# A helical minibinder against a glyoxalase-like domain protein

The starting design was an 83-residue helical minibinder that lay across the strands and neighbouring loops of its target, a glyoxalase-like domain protein from Pseudomonadota. Every structure and binding outcome here was computed rather than measured.

Target sequence: MLKQAIPNIFVKDFQAALAYYTESLGFRPLFVYGETPFYAHVARDEAILAIRHVTRPVIDHAAGEALLSAFVEVSDVNALHESLQEAGAHIWQAPRDEPWAMRSLIVSDLDGNLISFASNLAT

Starting design: SKEEEEQARLLRIIIRSYMAFFVMMLGQTKTEEEAKAVYKEVLALFAKALKDNGIKDIPGAMKIMKAEMEKELQKRLEELKNQ

This is the structural model for those sequences.
Amino acid sequence: MLKQAIPNIFVKDFQAALAYYTESLGFRPLFVYGETPFYAHVARDEAILAIRHVTRPVIDHAAGEALLSAFVEVSDVNALHESLQEAGAHIWQAPRDEPWAMRSLIVSDLDGNLISFASNLAT
Amino acid sequence: SKEEEEQARLLRIIIRSYMAFFVMMLGQTKTEEEAKAVYKEVLALFAKALKDNGIKDIPGAMKIMKAEMEKELQKRLEELKNQ
């Protein structure tokens, strides 16, 4: 039985990225690892992401393709949107209804990682 | 109670995070000595996380975590013997 997945988010400037996820996206660190920190788990409610330092960019901005680094299910994407705006997060896509019965917002980070947050429209 | 539910939720999140990290670290070990050192290091980090996050039943949480980590450690030690 599969238990859980923890997405790895690859970032160039680890300290700046960690600050963004904690201060702007409302996650908090569960641990930060390394004498020179390079790996962390951050959590918001029950969602856990791993933040991993890389020396070369993973996201190719010039390719023009909007690739998601993670998808996170949320109970109320509108309430999350309001909290993210108040915290100064960069909203790449404001909440919108999708053809597959979900309402999705997308944030971007300093490295161009896209994280989708979506709630189910079905009642 | 509401406090008990929140303690259980927080403990579940911490355990999931530290177990995932432990398994990843174990997978990088090349000797039994390294695997045992990873066990001690991650367990110490977990104990500190329990205190820092205000977990009330630390002995119970440590018992749960040790049982899970020992299963994974034993599996890794057998893998290393078969190299």
């Amino acid at each position: 039985m599969l238990k859980q997945a923890i997405p790895n988010i690859f970032v160039k400037d680890f300290q700046a990225a960690l600050a963004y996820y904690t201060e702007s996206l409302g996650f908090r660190p569960l641990f930060v690892y390394g004498e020179t920190p390079f790996y962390a788990h951050v959590a918001r409610d029950e969602a856990i992401l791993a933040i991993r330092h890389v020396t070369r960019p993973v996201i190719d901005h010039a390719a023009g393709e909007a690739l998601l680094s993670a998808f996170v299910e949320v109970s109320d994407v509108n309430a999350l949107h309001e909290s993210l705006q108040e915290a100064g997060a960069h909203i790449w896509q404001a909440p919108r209804d999708e053809p597959w019965a979900m309402r999705s917002l997308i944030v971007s980070d300093l490295d161009g990682n896209l994280i989708s947050f979506a709630s189910n429209l079905a009642t | 109670s509401k406090e008990e539910e929140e303690q259980a939720r927080l403990l579940r999140i911490i355990i999931r995070s530290y177990m995932a990290f432990f398994v990843m670290m174990l997978g990088q070990t090349k000797t039994e000595e390294e695997a045992k050192a990873v066990y001690k290091e991650v367990l110490a980090l977990f104990a500190k996380a329990l205190k820092d996050n205000g977990i009330k039943d630390i002995p119970g949480a440590m018992k749960i975590m040790k049982a899970e980590m020992e299963k994974e450690l034993q599996k890794r030690l057998e893998e290393l013997k078969n190299q």

Helix 1 of the binder supplied most of the interface. Its R9 and R12 met the target loop containing D45 and E46, while I13 rested against target L30, E46 and I48. Further along, binder R16 lay against target Q4, and S17 hydrogen-bonded to target H41. Binder Y18, F21, M24 and M25 covered a largely aromatic patch formed by target L30, F31, Y33 and Y39. From helix 2, E41 and N53 hydrogen-bonded to target Y33 and R28, respectively.

## Helix 1, the acidic loop and the target's histidine

The first mutant combined R12->N and S17->V, which were predicted to weaken binding greatly. It could not be placed reliably on the target, so only the old contacts offered clues. Asparagine lacks the charge behind R12's salt bridge to target E46, and valine lacks the hydroxyl that S17 offered to target H41. Either loss could have mattered, and the starting design was retained.

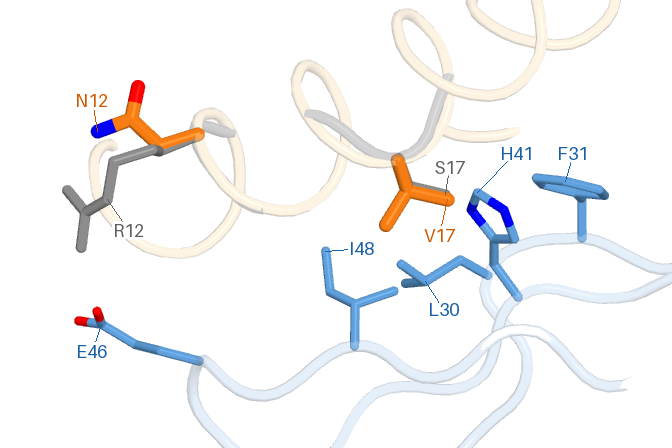
Binder S17->V and R12->N are laid onto the earlier pose, with old side chains in gray, new ones in orange, and target L30, F31, H41, E46 and I48 in blue. Each close-up shows one of several predicted models, with close polar atoms joined by dashes; a bond that most other predictions lack is treated as absent in the text.

Put simply, R9->S with I13->V was predicted to make the binder stick more tightly. Binder R9 had leaned on target E46 and hydrogen-bonded to the backbone of D45, whereas serine bonded directly to E46. Valine kept isoleucine's contacts with target L30, E46 and I48. Shorter side chains may have fitted more comfortably beside this loop, although their separate effects were unknown. This mutant became the best design so far.

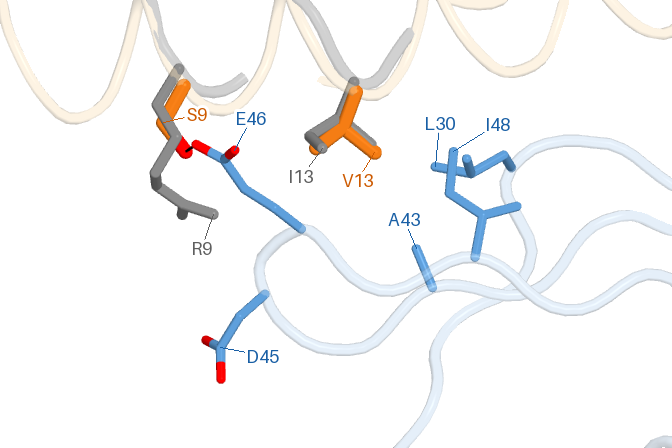
Binder I13->V and R9->S are shown with target L30, D45, E46 and I48.

In this binder, R12->M with R16->M sharply reduced predicted binding, and no dependable bound arrangement emerged. In the best design so far, R12 paired with target E46, while R16 hydrogen-bonded to target Q4 and the E46 backbone and lay against I48. Methionine preserves much of arginine's length but neither its charge nor its side-chain hydrogen-bond donors, suggesting that nonpolar bulk was not enough here.

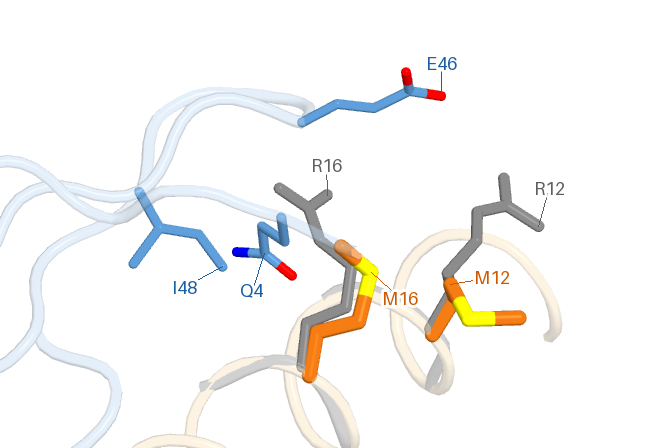
Binder R16->M and R12->M are shown with target Q4, E46 and I48.

Introducing R16->L and S17->T gave much looser predicted binding, again without a reliable placement. Leucine could not reproduce arginine's side-chain hydrogen bonds to target Q4 and E46. Threonine kept a hydroxyl, but its extra methyl group may have crowded the spot where serine met target L30 and H41. Neither change was kept.

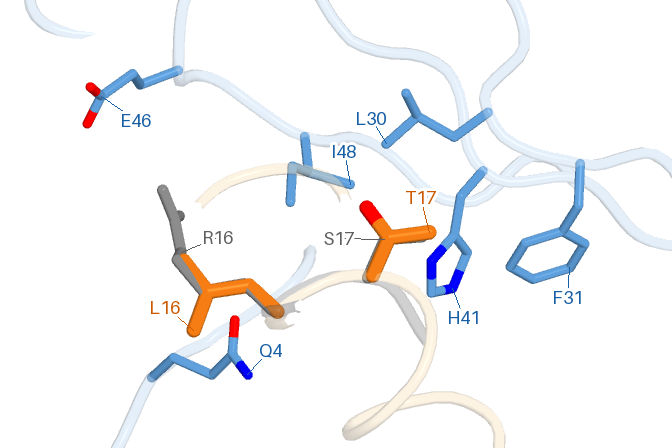
Binder R16->L and S17->T are laid onto the earlier pose beside target Q4, L30, H41, E46 and I48.

## The strand around target L30 and the neighbouring loop

After A49->S and M65->I, the modelled interface was plausibly more stable. On helix 2, A49 had only grazed target L30, whereas serine hydrogen-bonded to its backbone. Binder position 65 made no lasting target contact in either form. Elsewhere, binder L10 gained contact with target R28, while V13 and R16 lost their packing against target L30 and Q4, respectively. The new hydrogen bond was a reasonable explanation, though an indirect effect of I65 remained possible. Both changes were carried forward.

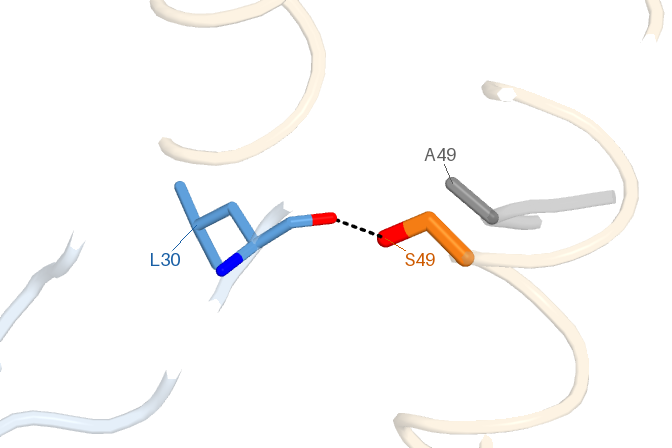
Binder A49->S is shown with target L30.

S9->Y and M24->L weakened predicted binding. Tyrosine replaced serine's bond to target E46 with packing and backbone hydrogen bonds at D45 and E46, but binder R12 lost its salt bridge and V13 its contact with E46. Leucine also scarcely reached target Y39, against which methionine had rested. The tyrosine's added contacts apparently did not repay these losses, and the mutant was set aside.

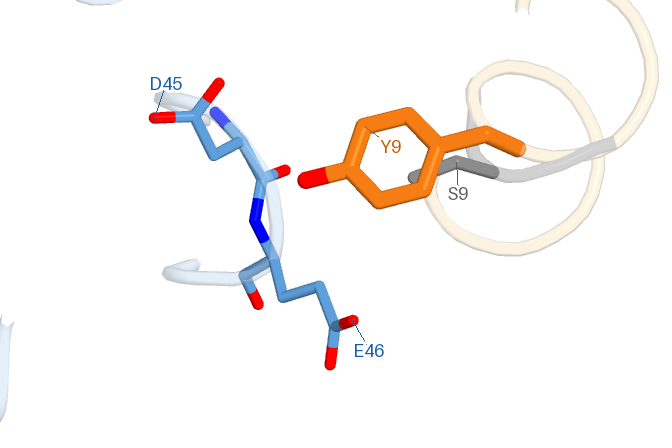
Binder S9->Y is shown with target D45 and E46.

L10->Q with V13->L was expected to make the binder hold the target less tightly. Glutamine gave up most of L10's contact with target R28, while leucine at position 13 touched target E46 and I48 just as valine had. Binder R16 regained packing against target Q4, but R12 lost its salt bridge and Y18 its packing against target L30. These scattered effects suggested a less favourable seating of helix 1.

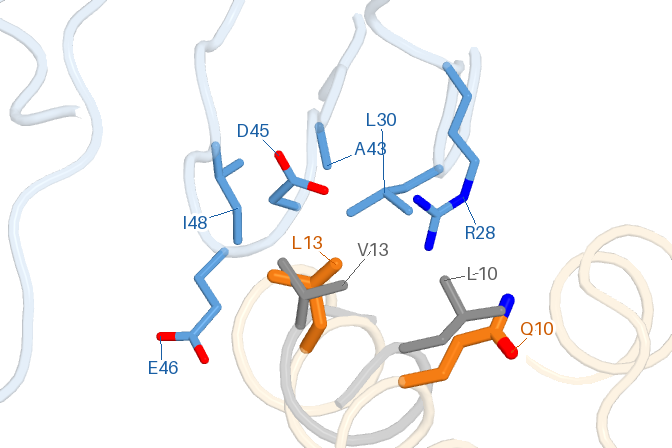
Binder V13->L and L10->Q are shown with target R28, L30, E46 and I48.

In this binder, L10->E with S49->Y did not appreciably alter predicted binding. Glutamate stayed against target R28 and added a salt bridge to it. Tyrosine exchanged serine's backbone bond to target L30 for packing there and a hydrogen bond to R28. Meanwhile, binder R12, R16 and N53 lost interactions with target E46, I48 and R28, respectively. Gains and losses seemed to cancel, and the best design so far kept L10 and S49.

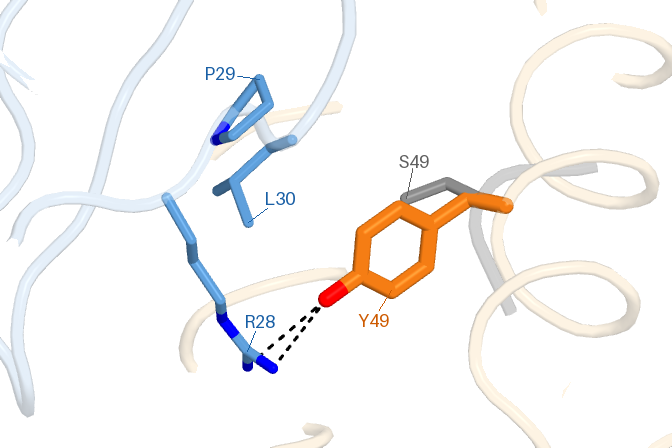
Binder S49->Y is shown with target R28, P29 and L30.

## The middle of helix 1 and the aromatic patch

Introducing A20->V and M25->L led to looser predicted binding. Alanine had sat lightly beside target Q4, I6 and H41, and valine pressed more closely against I6. Leucine preserved methionine's contact with target Y33. However, binder S9 and E41 lost their hydrogen bonds to target E46 and Y33, and R16 traded a backbone bond to target Q4 for a side-chain one. The branched replacements may have disturbed the surrounding polar contacts.

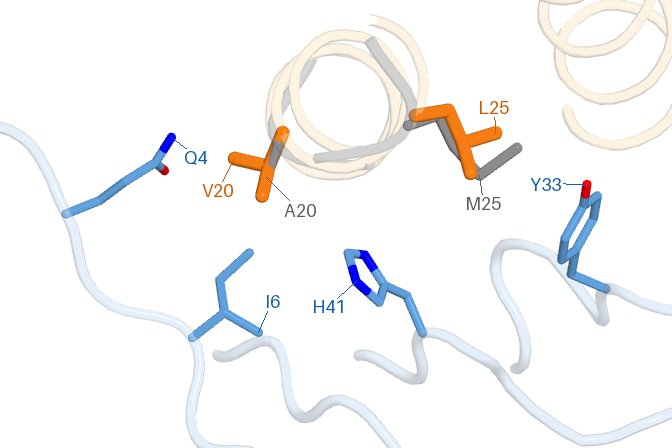
Binder A20->V and M25->L are shown with target Q4, I6, Y33 and H41.

The interface after L10->M and S17->Y was predicted to be far less stable, with no trustworthy bound structure. Methionine was a fairly mild substitute for the leucine beside target R28. Tyrosine, however, put a large ring where a small serine had bonded to target H41. Crowding at binder position 17 was the likelier cause, consistent with the earlier valine and threonine mutants.

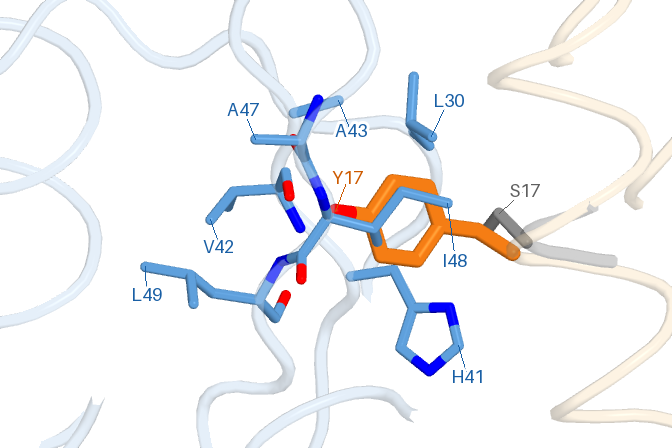
Binder S17->Y is laid onto the earlier pose near target L30, H41, A43 and I48.

R16->S and M25->W were computed to weaken binding. Serine retained the backbone hydrogen bond to target Q4 but lost arginine's reach to the target's E46 backbone and I48. Tryptophan lay against target Y33 as methionine had, yet binder E41 lost both its hydrogen bond and its packing there. Either the shortened side chain or the bulky ring could have been responsible.

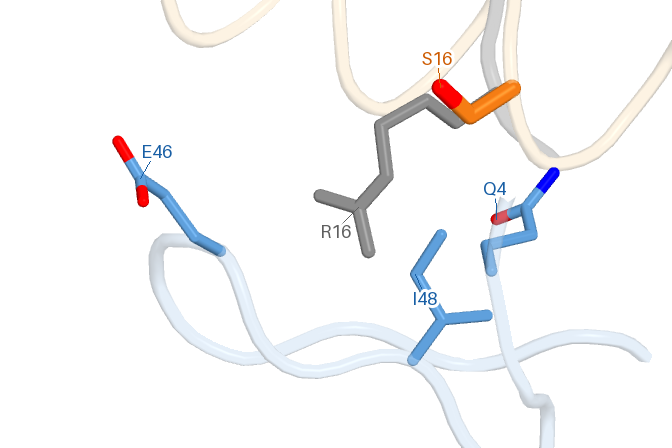
Binder R16->S is shown with target Q4, E46 and I48.

Put simply, M25->W with E41->W made the binder's predicted grip much weaker. W25 again touched target Y33, but W41 made no lasting target contact, giving up glutamate's interactions with that tyrosine. Binder M24 also left target Y39, although V13 and R16 regained packing against target L30 and Q4. A tyrosine hydroxyl pairs well with a carboxylate, and replacing that partner while adding so much bulk probably suited the patch poorly.

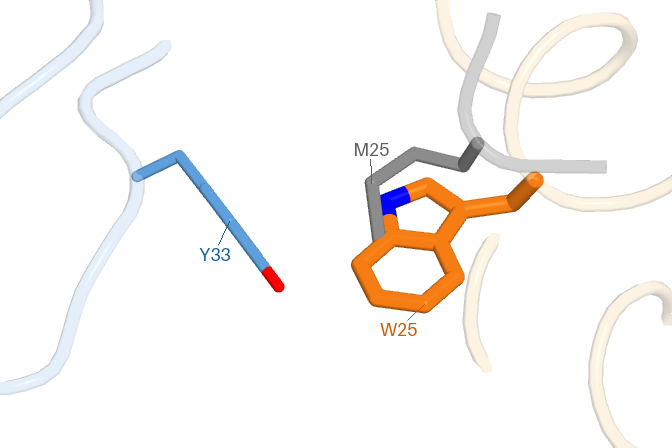
Binder M25->W is shown with target Y33.

In this binder, R16->F with A20->L greatly reduced predicted binding and left the bound position uncertain. Phenylalanine could not supply arginine's hydrogen bond to the target's E46 backbone, and leucine needed more room than alanine near target Q4, I6 and H41. Lost polar bonding and crowding were both plausible causes.

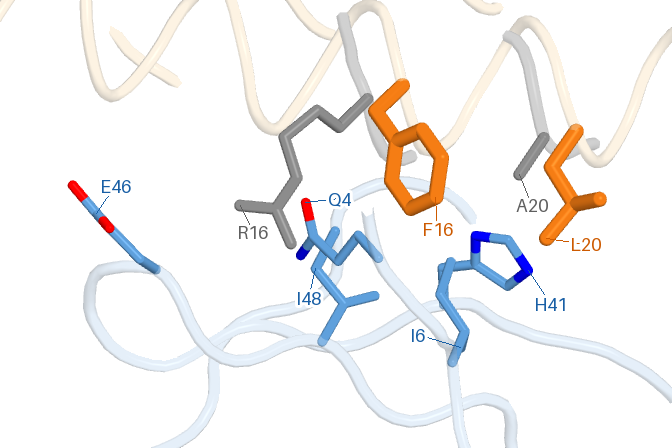
Binder R16->F and A20->L are shown with target Q4, I6, H41, E46 and I48.

With A20->Q and E72->Y introduced, the prediction was looser binding. Glutamine gained packing against target I6 and a hydrogen bond to H41, but binder R16 lost its backbone bond to target Q4. On helix 3, tyrosine removed E72's salt bridge to target K3. That loss could have explained the result, although valine, leucine and glutamine at binder position 20 had now all accompanied poorer predictions. Alanine was retained, along with E72.

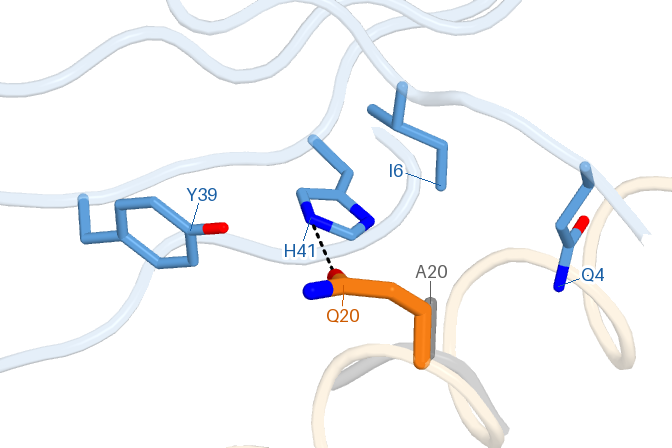
Binder A20->Q is shown with target Q4, I6, Y39 and H41.

After Y18->F and A47->K, the modelled interface was plausibly far more stable. Phenylalanine kept the ring contact with target F31 but lost tyrosine's packing and backbone hydrogen bond at L30. Binder position 47 had no lasting target contact before or after, and S9 and R12 lost their bonds to target E46. The contacts therefore did not explain the gain. Removing a hydroxyl may have made the ring easier to bury, or lysine may have acted indirectly. Both changes entered the best design so far.

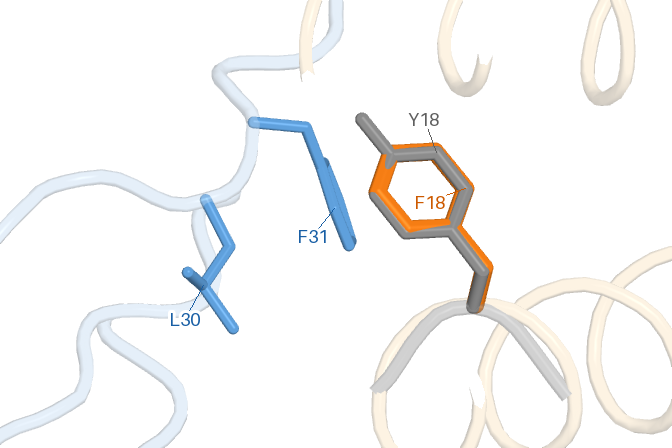
Binder Y18->F is shown with target L30 and F31.

R16->N and S17->K severely weakened predicted binding, and no convincing complex resulted. Asparagine was probably too short to span target Q4, E46 and I48 as arginine had. Lysine put a long, charged side chain where serine had fitted closely against target H41, again suggesting a shortage of room.

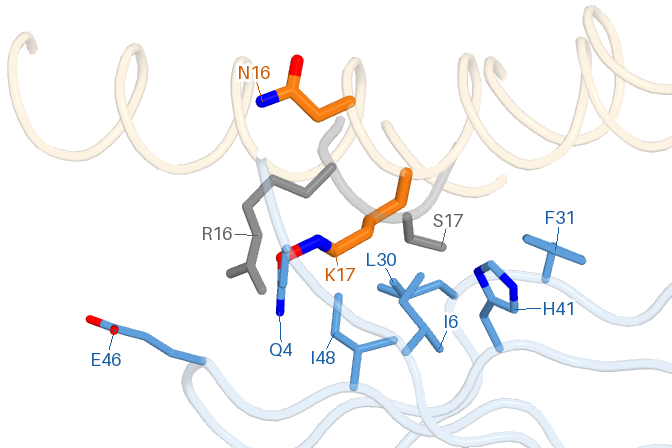
Binder S17->K and R16->N are shown with target Q4, H41, E46 and I48.

## Helices 1 and 2 along target R28 to F31

F18->D with N53->R was predicted to make the binder stick far less tightly. Aspartate only brushed target F31, where phenylalanine had been seated. Arginine replaced asparagine's hydrogen bond to target R28 with backbone-mediated bonds along R28, P29 and L30. Binder L45, F46 and S49 gained contact with target F31, but S49 lost its bond to L30. These additions apparently could not offset exchanging an aromatic ring for a charge beside a nonpolar surface, though R53 may also have carried a cost.

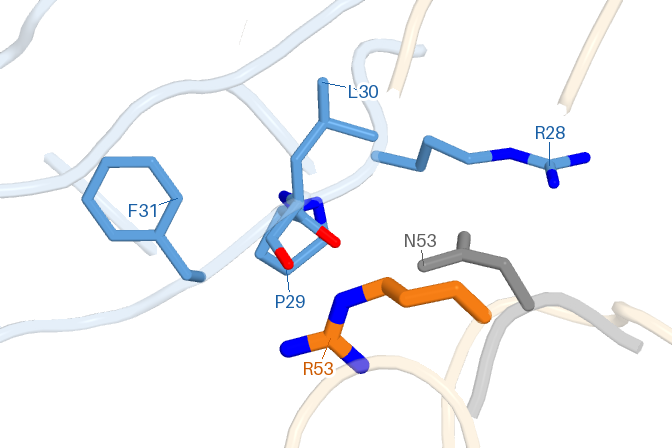
Binder N53->R is shown with target R28, P29, L30 and F31.

In this binder, I14->L with S17->F cut predicted binding sharply, leaving no reliable placement. I14 had made only glancing contact with target L30, and leucine was a conservative replacement. Phenylalanine both removed the hydroxyl that bonded to target H41 and added a large ring, making it the more probable cause.

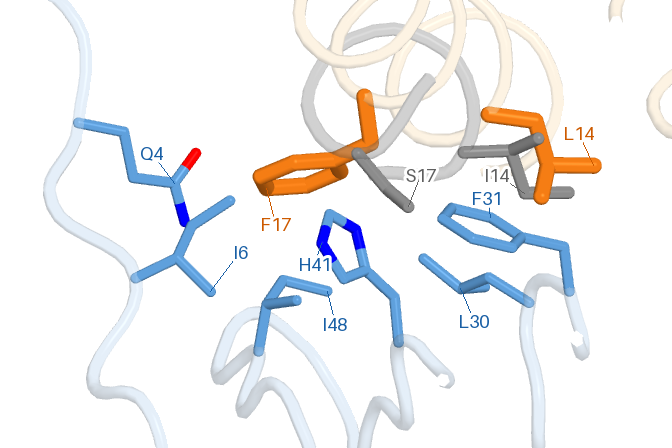
Binder S17->F and I14->L are laid onto the earlier pose near target L30, F31, H41 and I48.

Introducing M25->F and N53->R gave looser predicted binding. Phenylalanine maintained the contact with target Y33. This time, arginine lay against target R28, replacing a hydrogen bond with a close approach of positive charges, and binder L10 lost its contact with R28. Repulsion may have contributed, although the different arrangement of R53 in the earlier mutant made this uncertain. Neither change was kept.

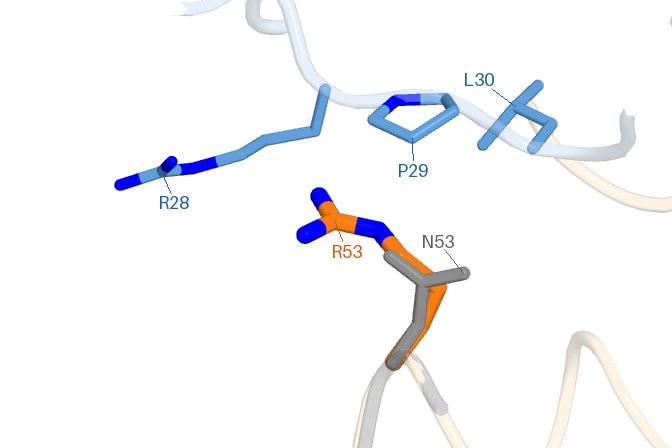
Binder N53->R is shown with target R28, P29 and L30.

## The interface as a whole

The best design overall carried R9->S, I13->V, Y18->F, A47->K, A49->S and M65->I. Its interface was modelled with confidence, and its predicted binding was far better than that of the start.

Final design: SKEEEEQASLLRVIIRSFMAFFVMMLGQTKTEEEAKAVYKEVLALFKKSLKDNGIKDIPGAMKIIKAEMEKELQKRLEELKNQ

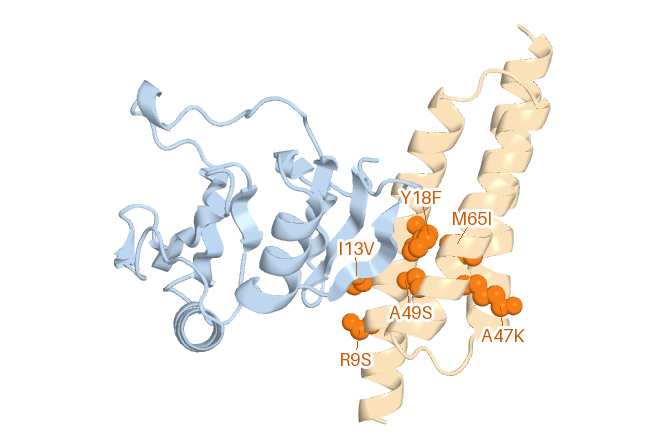
The final complex is shown with the target in pale blue, the binder in pale orange and the side chains that differ from the start as orange spheres.

The predictions favoured a polar centre on helix 1: a long hydrogen-bond donor, R16, reaching target Q4 and the E46 backbone, and a small hydroxyl residue, S17, against target H41. Every mutant that replaced S17 fared far worse. Beside this centre, they favoured nonpolar side chains, with binder F18 against target F31 and binder F21, M24 and M25 covering the aromatic patch. Binder L10 and V13 supplied modest packing near target R28 and I48. From helix 2, the preferred partners for target Y33, the L30 backbone and R28 were the polar E41, S49 and N53, with binder L45 also resting against Y33.

Because changes came in pairs, these preferences remained inferences. The predictions argued against extra bulk at binder positions 17 and 20, loss of arginine at 16, a negative charge at 18, large rings at 25 and 41, and arginine at 53. They did not require binder R12's salt bridge to target E46, and they generally favoured preserving the fit of the central residues over adding contacts with larger side chains.